User: The target is a bacterial protein with a small heat shock protein (SHSP) domain, and the binder is a nanobody.

Target: MTNNDSKQLQTSEGDWLEEYEGQLAIDAFQSNDAVIVKAPIAGVRPEDLEISITDEVVSIKGERREASEIEKENYFCQECYWGSFSRSYLLPVAVDAEKADASLKNGILTIAIPKLEKTKTRILKVKAGE

Starting nanobody: DVQLQESGGGLVQAGGSLRLSCAASGSIDDFNVMGWWRQAPGKEREFVARIKWDGTTELADSVKGRFTISIDSAENTLALQMNRLKPEDTAVYYCFAVGDDYYWGQGTQVTVSS

Here is the predicted structure of the unmutated complex.
Amino acid sequence: MTNNDSKQLQTSEGDWLEEYEGQLAIDAFQSNDAVIVKAPIAGVRPEDLEISITDEVVSIKGERREASEIEKENYFCQECYWGSFSRSYLLPVAVDAEKADASLKNGILTIAIPKLEKTKTRILKVKAGE
Amino acid sequence: DVQLQESGGGLVQAGGSLRLSCAASGSIDDFNVMGWWRQAPGKEREFVARIKWDGTTELADSVKGRFTISIDSAENTLALQMNRLKPEDTAVYYCFAVGDDYYWGQGTQVTVSS
């Protein structure tokens, strides 16, 4: 339980090249008619995003660019992630990927994918028998 | 909970024009995207057009140059201007909007006779 040290990943396997990619934090939830994936991605340009959606998986890849070159010793705090990031998420319900829509508004990526008609949730209210 | 209601469908001769409208029960400014899909008999729904919150539009290749999508902020409606209509444009047209959910309207019938 080392809270101040980043886990080093580089030297675990000597026979391939690893790229450092951050894992994008997401919220994934459903509504009555859709699966919604939201990711706060402030500082990411739409042209630096790549989104791939299948009937089973949402994949997000992108880059948050830091324009400034700041020497390591001049940071007082560095908790933001700058660089490449990705996330794949296995969808828990059947969806219609062909009707998916993705947009970036106010620094929040929103991906909305309609559920297939057969998988939409129906809430039934059971009346007490008399 | 958002409701979308289409209007403006009907019967028109080939080469004619129709203007569809979609009224939203909430502010259109709350959506990321609004647009139109259509479904011809026996076919799956197909994309027609969308407009994003920043005004950017996208139209299906089959309707480019003939259809125009727009938002009327004063009337809080989405519109689809359909010109030079063809029999192949015959379908039920569905308004959609994306915000906290993916919303669909009930659909309006467009029939283009030859």

Where is the site?

Expert: It lies mainly on target strands, around S31 to K38, D101 to K105 and T110 to P114, with N32, E98 and K99 in loops. All structures and outcomes here are computed predictions about the interface, not measurements. Numbering is sequential along each chain, not by an antibody scheme.

User: Is binding lost with the nanobody swap D101->V?

Expert: Yes, predicted binding declines sharply. In CDR3, the aspartate hydrogen-bonds to and rests against target S31, though near the like-charged target D33. With valine, no reliable complex emerges. A branched, nonpolar side chain may fit this polar spot poorly. The start remains the incumbent, the best design so far.

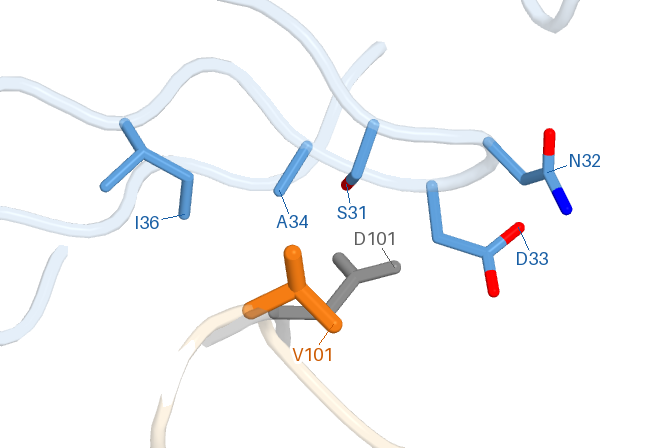
D101->V overlaid on the earlier pose near target S31 and D33, with the old side chain gray, the new orange and target residues blue. Here and below, any dashes link polar atoms that lie close in one sampled model; the text goes by what most predictions agree on, which may be fewer bonds.

User: Briefly: D30->Q and binding?

Expert: Essentially no predicted effect. This CDR1 aspartate only grazes target K105, and glutamine makes no lasting contact, so little seems at stake. The incumbent stays.

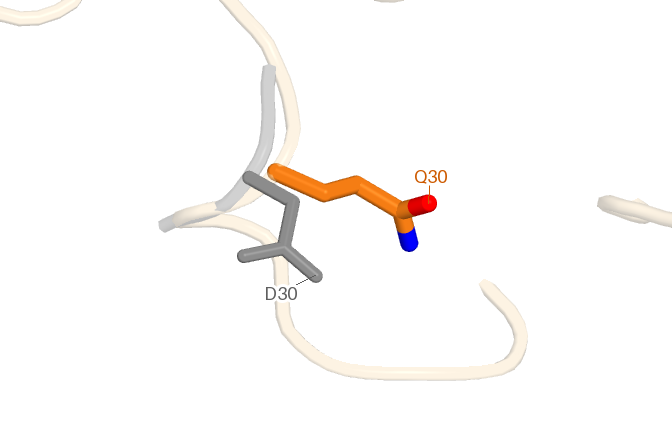
D30->Q, with no target residue near enough to draw.

User: Is R50->I bad news for binding?

Expert: Yes, very bad news in the prediction. The CDR2 arginine forms a salt bridge with target D101. Isoleucine is shorter and uncharged, which probably explains why this design has no dependable pose.

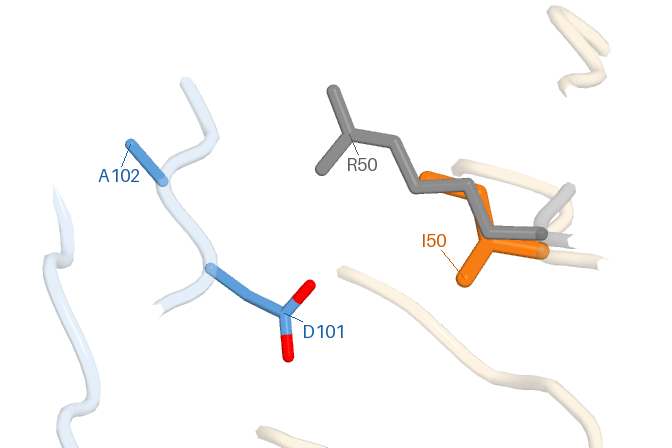
R50->I beside target D101 and A102.

User: Does binding survive Y102->W intact?

Expert: No, it is predicted to weaken greatly. The CDR3 tyrosine hydrogen-bonds to the target's K99 backbone and lies against its A112 and P114. Tryptophan, bulkier and without the hydroxyl, leaves the nanobody's placement uncertain.

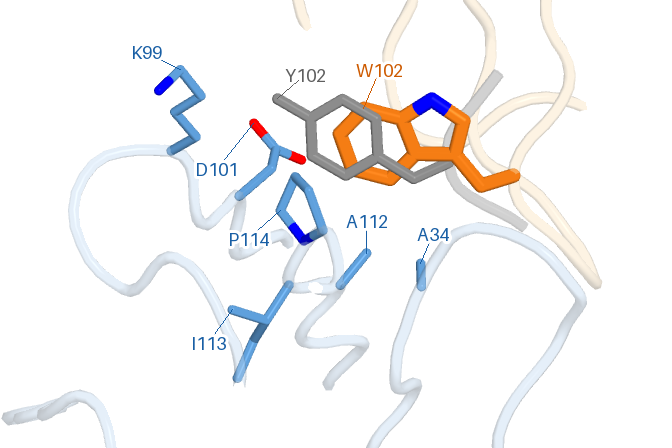
Y102->W among target K99, A112 and P114.

User: Is binding lost with V33->P?

Expert: Yes, modelled binding falls steeply. The CDR1 valine sits against target D101, while the proline design cannot be placed reliably. Proline restricts the backbone and may distort the loop.

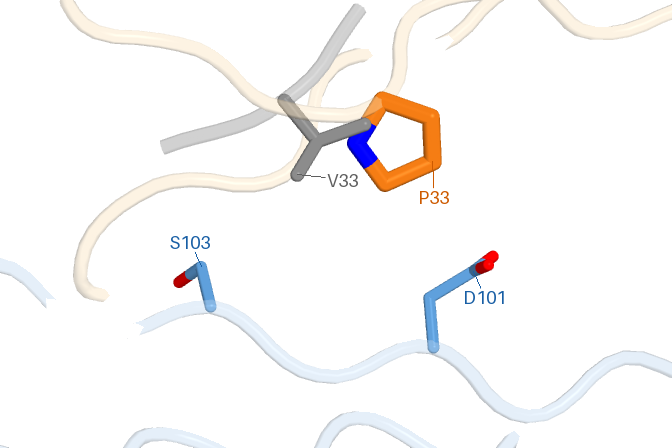
V33->P near target D101 and S103.

User: Briefly: D101->G and binding?

Expert: It improves predicted binding, and this design becomes the incumbent. Glycine gives up the aspartate's hydrogen bond and only brushes target S31 and I36, but removes the negative charge near target D33. Binder D100 and Y102 gain backbone hydrogen bonds to target S31 and N32 respectively, and binder V98 now meets target D101. Valine also removes the charge, so glycine's small size or flexibility probably matters, letting its neighbours settle in.

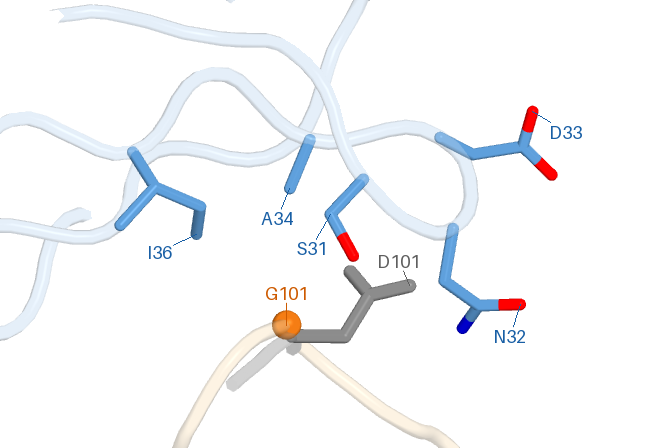
D101->G near target S31, D33 and I36.

User: Is Y102->R bad news for this incumbent?

Expert: Yes, expected binding is far worse. Tyrosine now bonds to target N32 as well as K99, and arginine yields no trustworthy complex. A flexible, charged chain seems a poor substitute for a ring against the target's nonpolar A112 and P114.

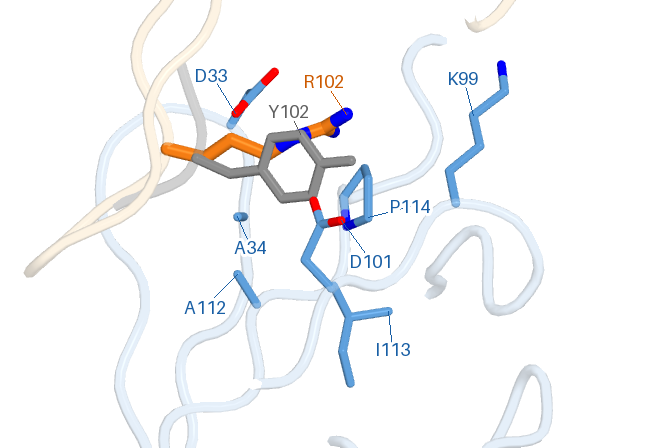
Y102->R among target K99, A112 and P114.

User: Does binding survive Y103->G intact?

Expert: No, computed binding weakens severely. This CDR3 tyrosine leans on target N32, and with glycine the pose is uncertain. Removing the ring may both cost that contact and loosen the loop.

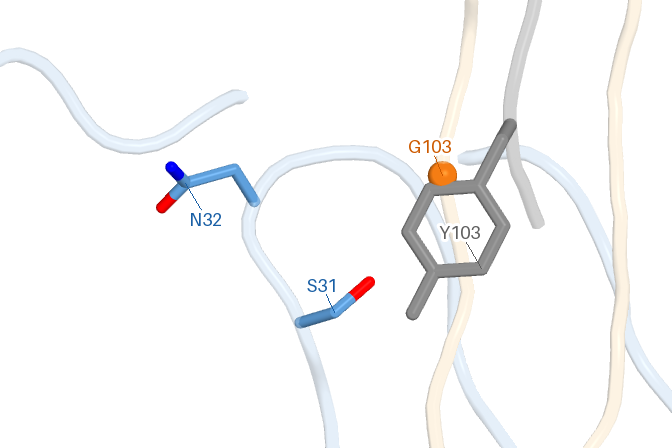
Y103->G beside target S31 and N32.

User: Is binding lost with R50->Y?

Expert: Yes, a large decline is predicted. In the incumbent, arginine pairs with target D101 and also hydrogen-bonds to the target's A102 backbone. Tyrosine, like isoleucine, gives no reliable pose, suggesting that bulk and a hydroxyl cannot replace the positive charge.

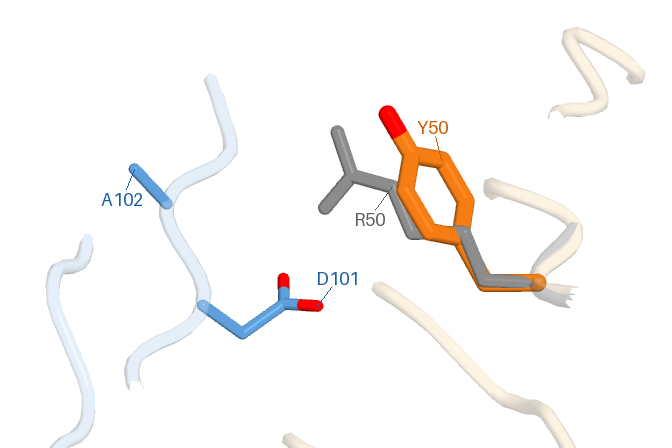
R50->Y overlaid on the earlier pose, beside target D101 and A102.

User: Briefly: K52->E and binding?

Expert: It improves modelled binding, so E52 joins G101 in the incumbent. Neither lysine nor glutamate at this CDR2 position holds a steady target contact. Binder framework residue W37 gains contact with target E98, but the contacts do not explain how the charge reversal helps.

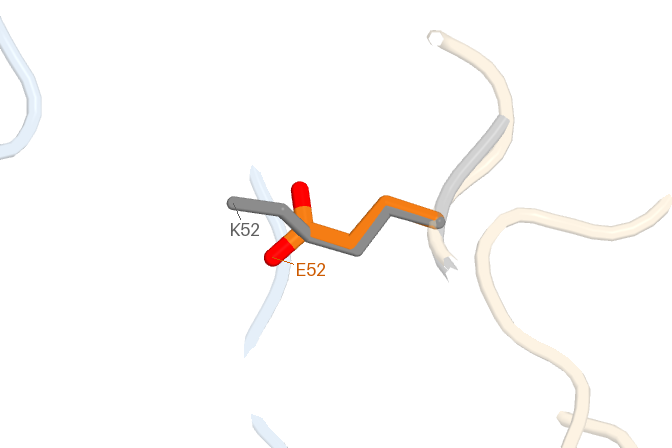
K52->E, with no target residue within drawing range.

User: Is Y102->N bad news for binding?

Expert: Yes, predicted binding is much worse. Asparagine touches target A34 and A112, but loses the hydrogen bonds to target N32 and K99 and the contact with P114. Binder W37 and R45 also lose their hold on target E98 and K99, and binder D100 loses its backbone bond to target S31. The tyrosine may therefore brace the surrounding interface.

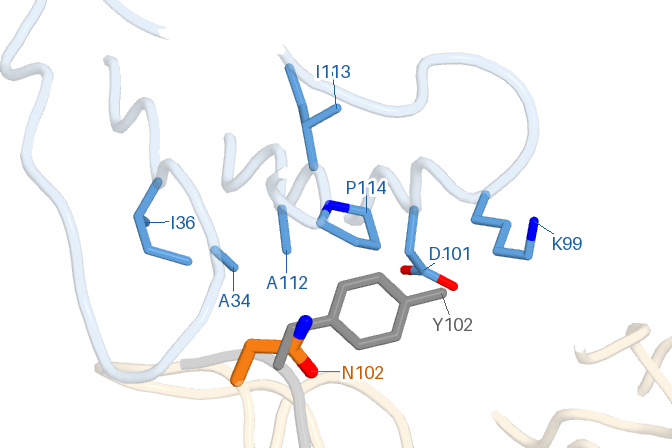
Y102->N among target A34, K99, A112 and P114.

User: Does binding survive F31->L intact?

Expert: Yes, it is predicted to stay about the same. Both residues make the CDR1 backbone hydrogen bond to target K105, which apparently needs no aromatic ring. The incumbent keeps F31.

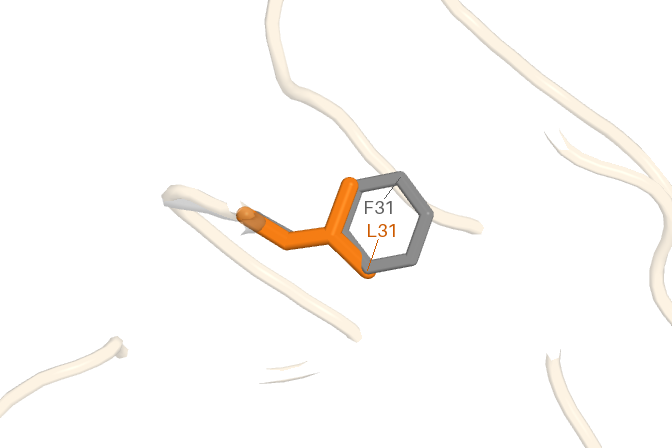
F31->L, with no target residue close enough to show.

User: Is binding lost with Y102->W on the current incumbent?

Expert: Yes, computed binding declines. Here tryptophan finds a place against target A34, D101, A112 and P114, but without tyrosine's hydrogen bonds. Binder W37, R45 and V98 lose contact with target E98, K99 and D101 respectively. The broader ring apparently cannot make up for these losses.

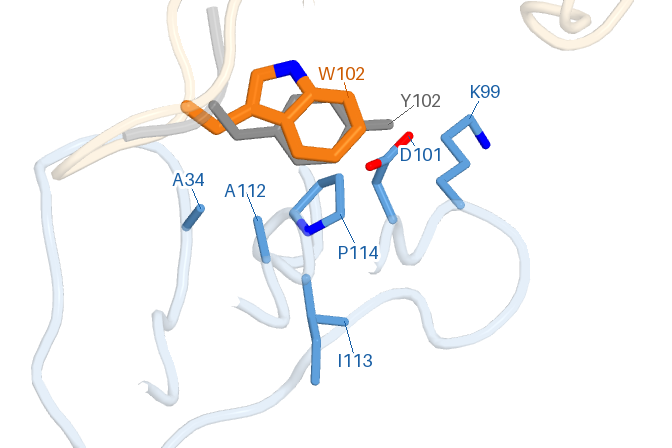
Y102->W among target A34, D101, A112 and P114.

User: Briefly: Y102->K and binding?

Expert: It greatly impairs predicted binding. As with arginine, no dependable complex forms. Lysine probably cannot reproduce the ring's fit on target A112 and P114, or its bond to the target's K99 backbone.

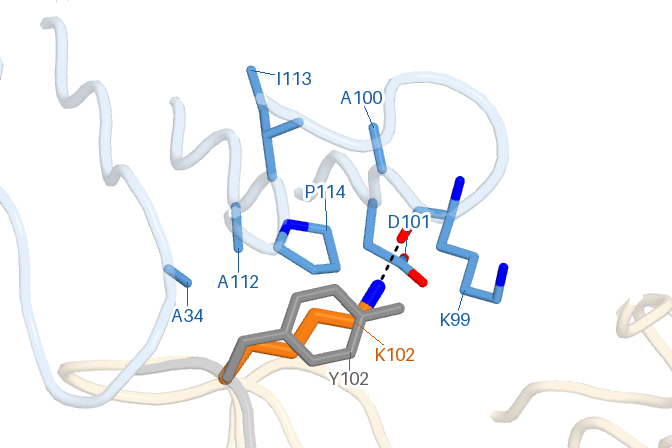
Y102->K near target K99, A112 and P114.

User: Is the nanobody swap N32->E bad news?

Expert: Yes, modelled binding is worse. The CDR1 asparagine hydrogen-bonds to target S103 and T110. Glutamate trades those bonds for a salt bridge with target K38 while still touching K105 and T110, and binder V98 loses contact with target D101. Those target hydroxyls may prefer an amide, which can both donate and accept hydrogen bonds.

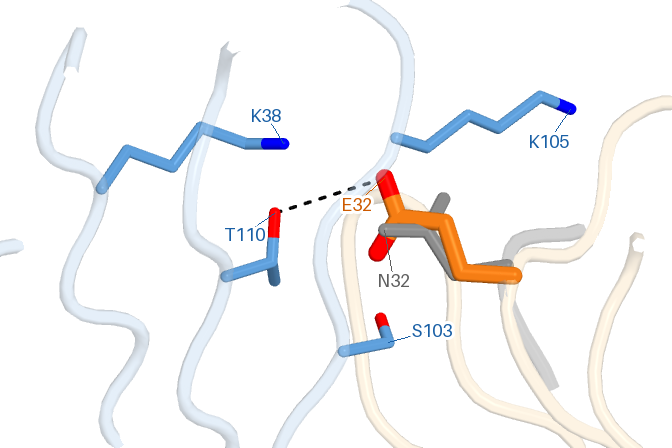
N32->E among target K38, S103, K105 and T110.

User: Does binding survive V98->L intact?

Expert: No, it is expected to weaken. The CDR3 valine nestles against target D101 and A112, whereas leucine meets A102 and A112. Binder N32 gains packing with target S103, and binder Y102 with target A34 and D101, but binder V33 loses target D101. The longer side chain may shift an already snug fit.

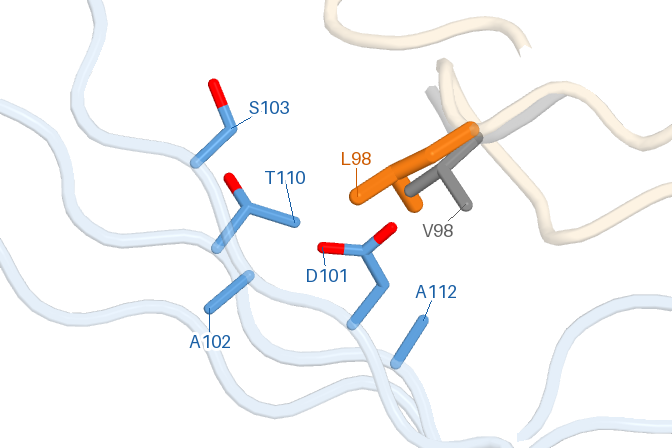
V98->L beside target D101, A102 and A112.

User: Is binding lost with Y102->Q?

Expert: Yes, predicted binding drops sharply. Glutamine keeps the backbone bond to target N32 and the contacts with A112 and P114, but not the bond to the target's K99 backbone. Binder W37 and W104 also part from target E98 and K99. Touching the nonpolar patch is seemingly not enough.

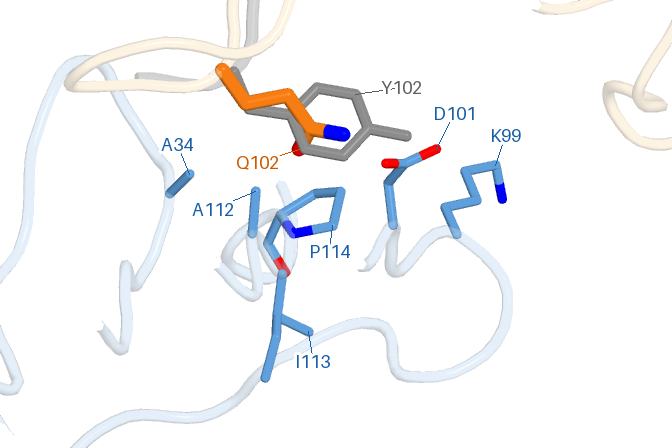
Y102->Q among target K99, A112 and P114.

User: Which design is best overall?

Expert: The incumbent, K52->E/D101->G. Its predicted binding is far better than the start's, and its interface is modelled with confidence.

Final nanobody: DVQLQESGGGLVQAGGSLRLSCAASGSIDDFNVMGWWRQAPGKEREFVARIEWDGTTELADSVKGRFTISIDSAENTLALQMNRLKPEDTAVYYCFAVGDGYYWGQGTQVTVSS

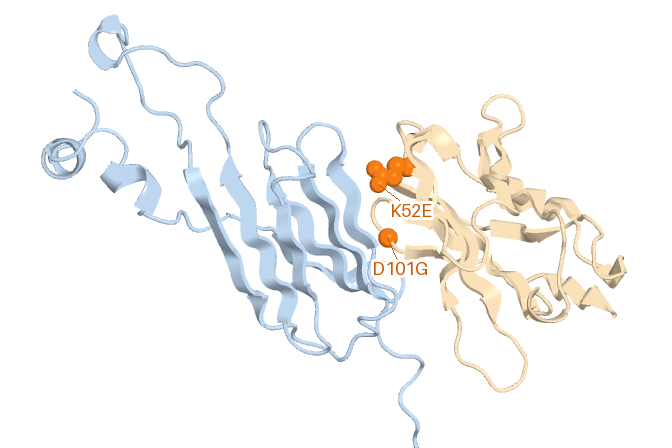
The whole final complex, target pale blue and binder pale orange, with K52->E/D101->G marked by orange spheres.

User: What does this target want from a binder?

Expert: The predictions favor tyrosine at binder position 102, covering target A112 and P114 while bonding to the K99 backbone, and arginine at 50, pairing with target D101. They favor compact valines at binder 33 and 98, an amide at 32 for target S103 and T110, and a ring at 103 against target N32. Glycine is preferred at binder 101, as is glutamate at 52, for unclear reasons.

Other modelled contacts go untested by swaps: binder D100 pairs with target K38, binder W53 meets target L104 and K105, and the framework's W37, R45 and W104 gather around target K99. Binder positions 30 and 31 tolerate the swaps tried.

On the binder, the predictions argue against replacing Y102 or R50, stripping the ring from 103, or placing proline at 33, valine at 101, leucine at 98 or glutamate at 32.